# Designing a nanobody against an SseB-like protein

The target is a type III secretion system SseB-like protein from Micrococcales.

Target sequence: MEGTEIAADDAAFRSDSLASALEAQDTVAVALALRNDGVIVPLLDVEGPVQVRVFRRGDADKYMLLLFSSAATYVTMVPEESDHRVLKYDAATLLEFLQQNVGVLEAVWFDVAGPHAMQAAPEDVIAALELPRAE

Starting nanobody, numbered sequentially along the chain: QVQLQESGGGLVQPGGSLRLSCAASGSTINIIFQGWYRQAPGKQREQVATILLGGNTFYADSVKGRFTISRDNAKNTVYLQMNSLKPEDTAVYYCNAEGLGADGVFEESWGQGTQVTVSS

Computed backbone of the complex, before any changes:
């Protein structure tokens, strides 16, 4: 599959509840959006199994996980790239990825190039995803 | 590549104020993070304040409420307004910019540093 056409306006490639939570800068609402909806995850443009694209500061030992409320907010970060591969992760998939990789992640960013960016510690996102539904 | 030039450091009494400036030149199109770090003698360099491409700001706990980062996009200049300065703020302050490079690696650019000394 040539990855040149993302359905950027497709509901599969955005979370309106996450976008609204970020606009409000409401960490509880962000957690609820992640639990009840999902988040857009950039992918490496490679053949074979799906691989999450992680980002790194220059000579840092650890990576940043950059997550997005939509494919459009990801495209804003990478304006010189012509191909944009994303998937929408649900809560279980995101939690599993974070748990498997927390030792190599230094930060999670939501919509890092957008007007409503939010930073989180990977451990805090894990904790939010593990909270009991009632509390 | 981007080149960064700090100005505005100096000697100030406790309780005083300083404003640091960081002018950027060269290619700035891929810059996502801009900000200020500081390093006191015998200590590791620490983040002070960060401003993102979209305008959001983040501060170290030790400076919240006293320092303000801002940006003038027309001048490609980032500012750090430092109020209520304390002796503990004495350090070399470094301007930083990080742009997304090839293969998803953010490339760091640093200014030369400007000394801030808070002493009575």
């Amino acid at each position: 599959m040539e990855g040149t056409e993302i359905a950027a306006d497709d509901a599969a490639f955005r979370s309106d509840s996450l976008a609204s939570a970020l606009e409000a800068q409401d960490t509880v609402a962000v957690a609820l959006a992640l639990r009840n909806d999902g988040v857009i995850v950039p992918l490496l443009d490679v053949e074979g199994p799906v691989q999450v694209r992680v980002f790194r500061r220059g000579d840092a030992d650890k990576y940043m996980l950059l997550l997005f409320s939509s494919a459009a907010t990801y495209v804003t970060m990478v304006p010189e790239e012509s191909d944009h591969r994303v998937l929408k992760y649900d809560a279980a998939t995101l939690l599993e990825f974070l748990q498997q990789n927390v030792g190599v992640l230094e930060a999670v960013w939501f919509d890092v190039a957008g007007p409503h960016a939010m930073q989180a510690a990977p451990e805090d996102v894990i904790a939010a995803l593990e909270l009991p539904r009632a509390e | 590549q981007v080149q960064l030039q700090e100005s505005g450091g100096g000697l100030v009494q406790p309780g005083g104020s300083l404003r640091l400036s960081c002018a950027a030149s060269g290619s700035t199109i891929n810059i996502i993070f801009q900000g200020w770090y500081r390093q006191a003698p015998g200590k590791q360099r620490e983040q002070v304040a960060t401003i993102l491409l979209g305008g959001n700001t983040f501060y170290a706990d030790s400076v919240k409420g006293r320092f303000t980062i801002s940006r003038d996009n027309a001048k490609n200049t980032v500012y750090l307004q430092m109020n209520s300065l304390k002796p503990e703020d004495t350090a070399v302050y470094y301007c930083n910019a990080e742009g997304l490079g090839a293969d998803g690696v953010f490339e760091e650019s640093w200014g030369q540093g400007t000394q801030v000394t808070v002493s009575s």

All structures and binding effects here are model predictions, so experiments might tell a different story.

## CDR3 and the target's R53

The first mutant carries G104D in CDR3, where the glycine makes a backbone hydrogen bond with the target's R56. The replacement is predicted to boost binding. D104 keeps that bond, rests against the target's R53 and F55, and forms a salt bridge with R53. Having a side chain that reaches these two residues probably explains the gain. This mutant becomes the template, the best design so far, on which further replacements are made.

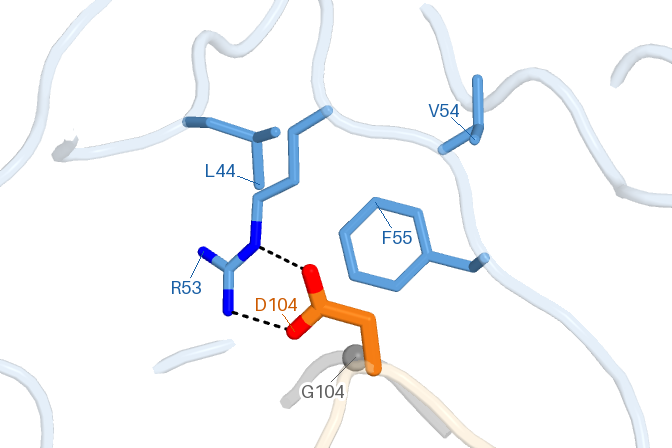
G104D beside the target's R53 and F55, with the old residue in gray, the new one in orange and target residues in blue. Each close-up shows one of several predicted models, with close polar atoms joined by dashes; some don't hold up in repeat predictions, and the text doesn't count them.

## CDR1 and the base of CDR3

Next is F33L in CDR1, where the phenylalanine lies against the target's W109 and V112. The predicted effect is negative. Leucine only grazes the target's R57, and the binder's I32 and L52 lose hydrophobic contacts too. The broad ring likely fills a space that leucine cannot, helping to seat its neighbors. F33 stays.

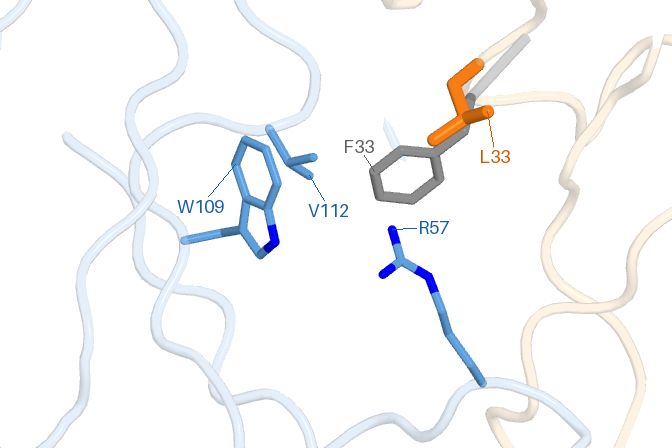
F33L with the target's R57, W109 and V112.

Another mutant pairs F33L with E98W, replacing both that ring and a CDR3 glutamate that forms a salt bridge with the target's R57. The pair is predicted to diminish binding sharply. L33 has no lasting contact, while W98 leans on R57 but cannot balance its charge. The drop exceeds that of F33L alone, suggesting an added cost from the lost salt bridge or the tryptophan's bulk. Neither replacement is kept.

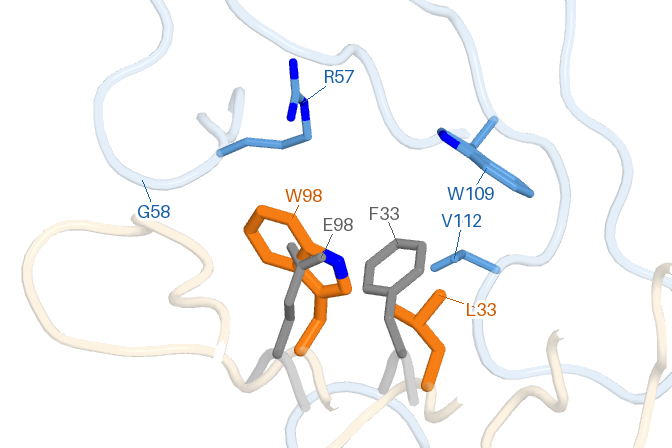
F33L and E98W with the target's R57, G58, W109 and V112.

I29S and G99K come together. The binder's I29 touches the target's E80, while G99 in CDR3 has no regular partner. Here the predicted effect is positive, and both join the template. S29 only brushes E80, K99 makes no stable contact, and the binder's N30 now meets the target's P79. Removing a greasy side chain from beside a charge may help, but the contacts do not settle why the pair works or which replacement matters.

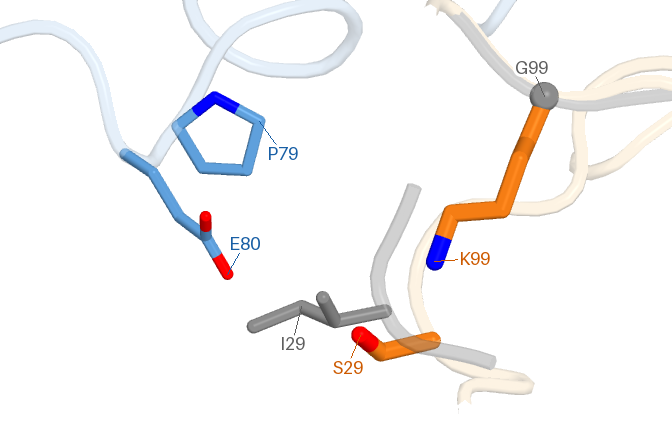
I29S and G99K, shown with the target's P79 and E80.

The next mutant combines I32P and E108T. I32 in CDR1 sits against the target's M77 and V112, and E108 in CDR3 against its G58. The predicted effect is strongly negative, so the template stands. P32 loses both hydrophobic partners, T108 hardly reaches G58, and the binder's N56 loses a hydrogen bond to the backbone of the target's H116. Proline also restricts the backbone and might distort CDR1, though this mutant cannot separate the two replacements.

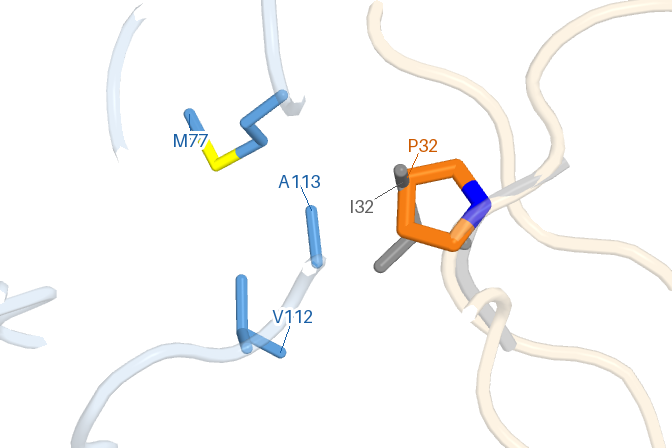
I32P with the target's M77, V112 and A113.

E108N alone changes the same glutamate next to the target's G58. Predicted binding is essentially unchanged, and E108 stays. The asparagine skims the target's G58 and D59, and the bond from the binder's N56 to H116 disappears again. Those contacts therefore seem dispensable. This points toward proline as the problem in the previous mutant, although threonine need not behave like asparagine.

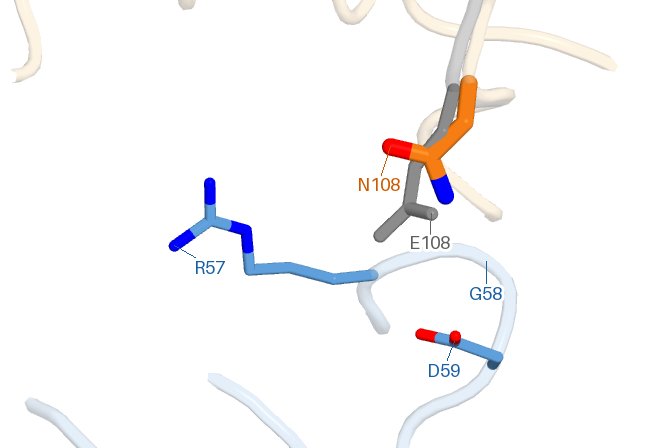
E108N near the target's R57, G58 and D59.

Now N30D is paired with E98W. In the template, N30 touches the target's P79 and E98 pairs with its R57. This mutant is predicted to diminish binding greatly and is set aside. D30 puts a negative charge near the target's E80, while W98 again trades a salt bridge for simple contact with R57. The binder's F33 also loses touch with the target's R57 and M64. Repulsion and the lost charge pair could both contribute, but neither replacement is tested alone.

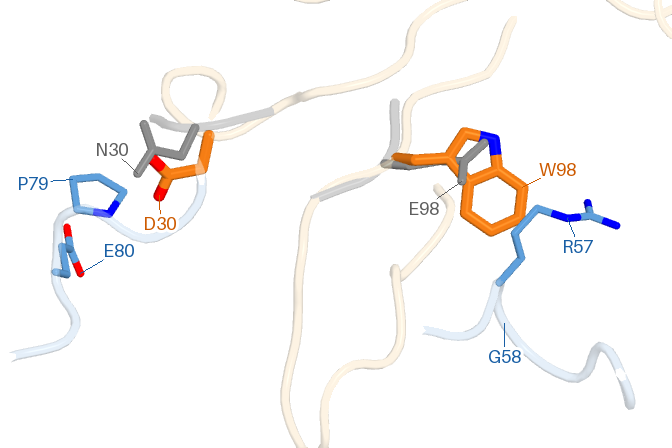
N30D and E98W with the target's R57, P79 and E80.

## CDR2 and the target's loop around A117

N56S changes a CDR2 asparagine that lies against the target's H116 and A117 and hydrogen bonds to the backbone of each. Serine is predicted to boost binding, and it enters the template. It keeps the bond to A117 and exchanges the one to H116 for one to the target's P115 backbone. Meanwhile, the binder's F58 gains contact with A117, and its N30 hydrogen bonds to the target's E80. The shorter polar side chain may let CDR2 settle more snugly against this loop.

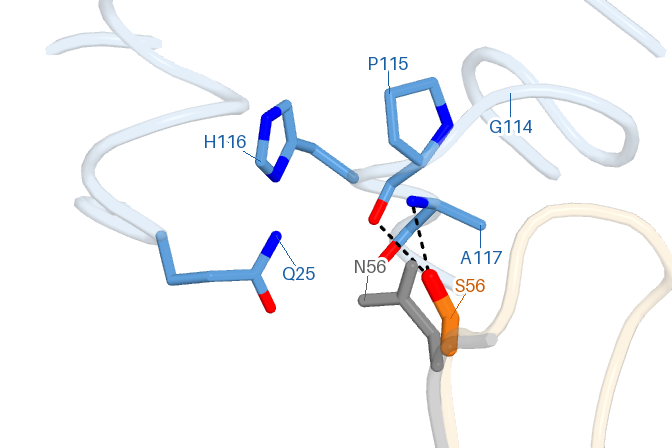
N56S beside the target's P115, H116 and A117.

## The W109 patch and the CDR3 edge

F33D replaces the CDR1 ring, which in the current template touches the target's R57, M64, W109 and V112. The predicted effect is negative, and F33 is retained. Aspartate finds no steady partner, even with R57 nearby. The binder's I32 comes away from V112, and its L52 from W109. Leucine caused those same losses, so this position seems to need the size and flat shape of the ring as well as its hydrophobicity.

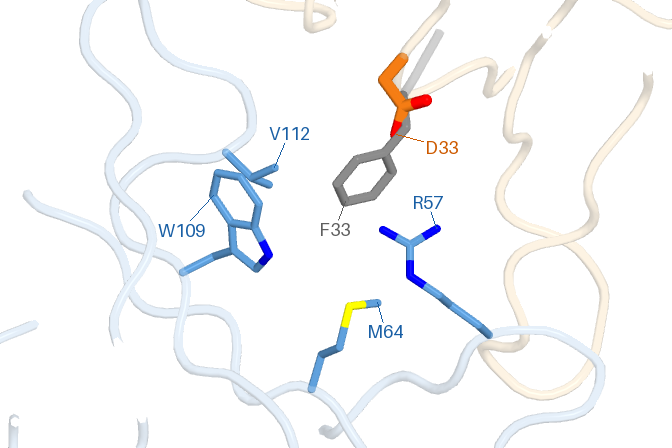
F33D with the target's R57, M64, W109 and V112.

In CDR3, V105I is combined with E108N. The valine contacts the target's R56 and G58, and the glutamate also touches G58. Together they make little difference to predicted binding, and neither is adopted. I105 still meets R56, while N108 has only glancing contact with the target's G58 and D59. Since E108N is also neutral alone, the extra carbon of isoleucine appears to be tolerated without adding anything.

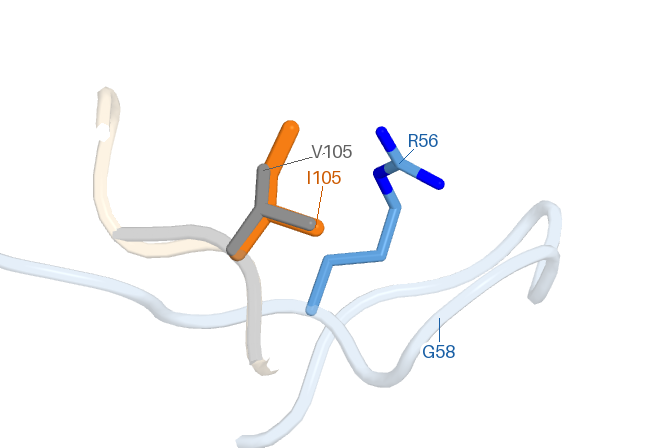
V105I next to the target's R56 and G58.

G54Y and F58N both fall in CDR2. The glycine lightly touches the target's A113, G114 and P115, while the phenylalanine rests on its W109 and A117. The predicted effect is large and negative, leaving the template as it is. Y54 presses against all three of the glycine's neighbors and the target's T76, but N58 merely grazes the target's Q119, and the binder's L53 loses A113. Losing the ring at 58 may outweigh the new contacts, or tyrosine may crowd the loop. The pair leaves both readings open.

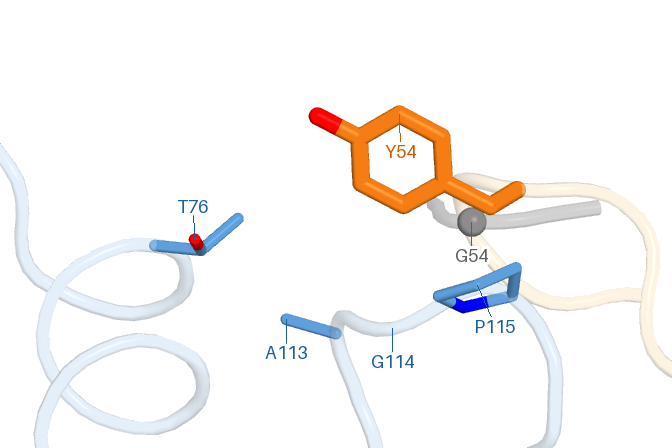
G54Y with the target's T76, A113, G114 and P115.

D104N removes the charge from the CDR3 aspartate that forms a salt bridge with the target's R53 and touches its F55. The predicted effect is neutral, so D104 remains. Asparagine contacts both residues, hydrogen bonds to R53 and preserves the backbone bond with the target's R56. The earlier gain over glycine therefore probably comes from a polar side chain that fits here, with no strict need for a negative charge.

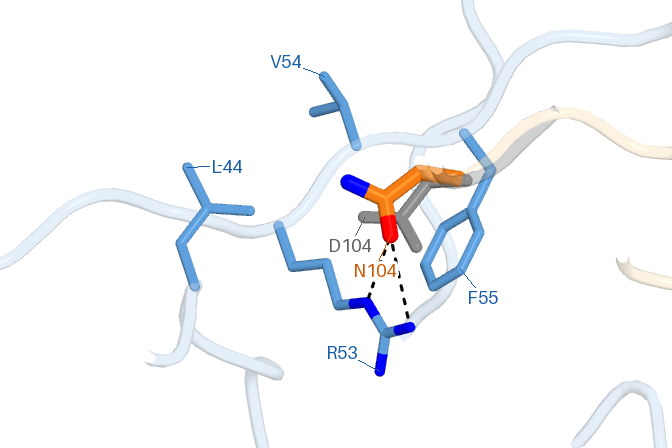
D104N beside the target's R53 and F55.

Back in CDR2, L52F replaces a leucine that sits on the target's W109 and V112. It is predicted to diminish binding substantially and is dropped. F52 keeps both partners and adds the target's A117, yet the binder's F33 loses its contacts with the target's R57, M64 and W109. The larger side chain likely crowds F33 off their shared patch. A replacement can gain contacts of its own while weakening the interface around it.

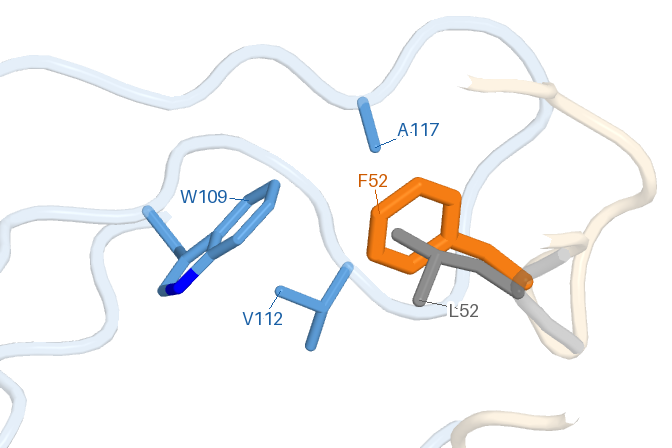
L52F with the target's W109, V112 and A117.

L52R puts a long, charged side chain in place of that same leucine on the target's W109 and V112. The predicted effect is negative, though less so than with phenylalanine. R52 keeps W109 but loses V112. The binder's F33 also loses the target's M64, and S56 its bond to the target's P115, despite new contacts elsewhere. Flexible arginine may be easier to accommodate than a rigid ring, but compact, nonpolar leucine seems to fit better than either, and it stays.

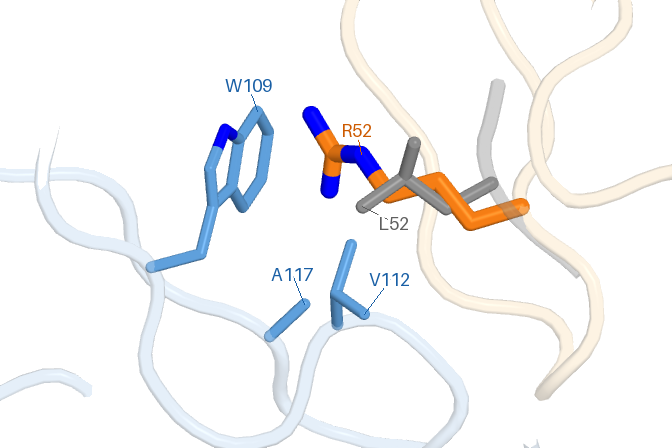
L52R with the target's W109, V112 and A117.

D104N and V105I together change adjacent CDR3 residues, the first touching the target's R53 and F55 and the second its R56 and G58. Predicted binding holds about level, and the template is unchanged. Both new side chains keep those partners, with a hydrogen bond to R53 standing in for the salt bridge. This edge apparently accepts conservative replacements that preserve the backbone pairing.

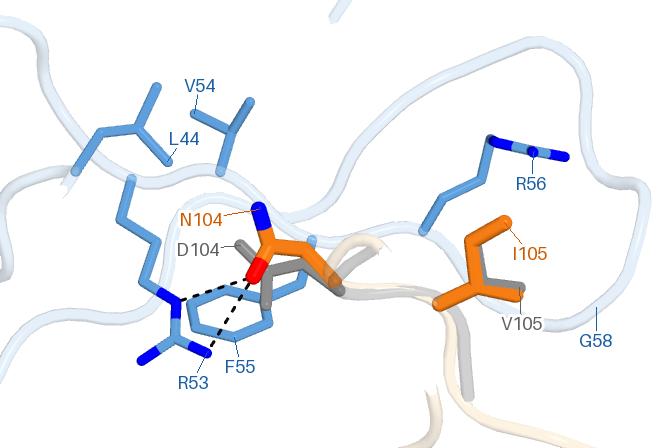
D104N and V105I along the target's R53, F55, R56 and G58.

## What the target wants from a binder

The best design carries I29S, N56S, G99K and G104D. Together they are predicted to boost binding greatly over the starting nanobody, and the interface is modelled with confidence.

Final sequence: QVQLQESGGGLVQPGGSLRLSCAASGSTSNIIFQGWYRQAPGKQREQVATILLGGSTFYADSVKGRFTISRDNAKNTVYLQMNSLKPEDTAVYYCNAEKLGADDVFEESWGQGTQVTVSS

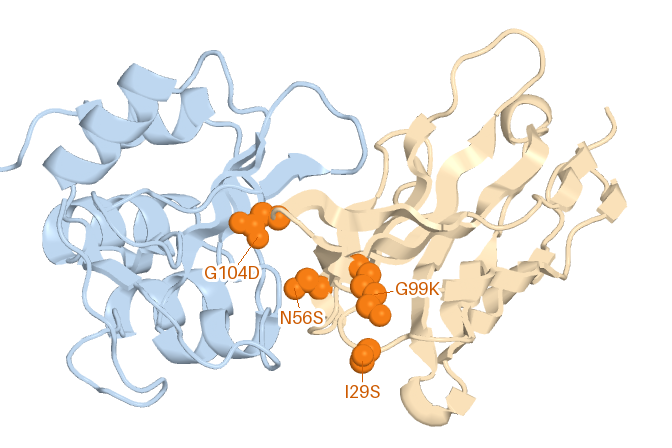
The final complex, with the target in pale blue, the binder in pale orange and the side chains that differ from the start as orange spheres.

The predictions favor a closely fitted hydrophobic cluster over the target's W109 and V112, with an aromatic ring at binder position 33 and a compact leucine at 52. Shrinking the first or enlarging the second is best avoided. The binder's I32 and F58 belong to the same cluster and look worth keeping, although the evidence for each comes from a double mutant.

In CDR3, the favored design pairs the backbone of positions 104 and 106 with the target's R56 and G58, and lays F106, which is never varied, against the target's F55, M64 and L66. Binder position 104 suits aspartate or asparagine, 105 accepts valine or isoleucine, and 108 accepts glutamate or asparagine.

Around these contacts, the predictions favor a small hydrogen-bonding serine at binder position 56, S29 and K99 as a pair, and a glutamate at 98 facing the target's R57. On the less direct evidence of double mutants, they argue against tryptophan at 98, proline at 32, and a negative charge at 30 beside the target's E80.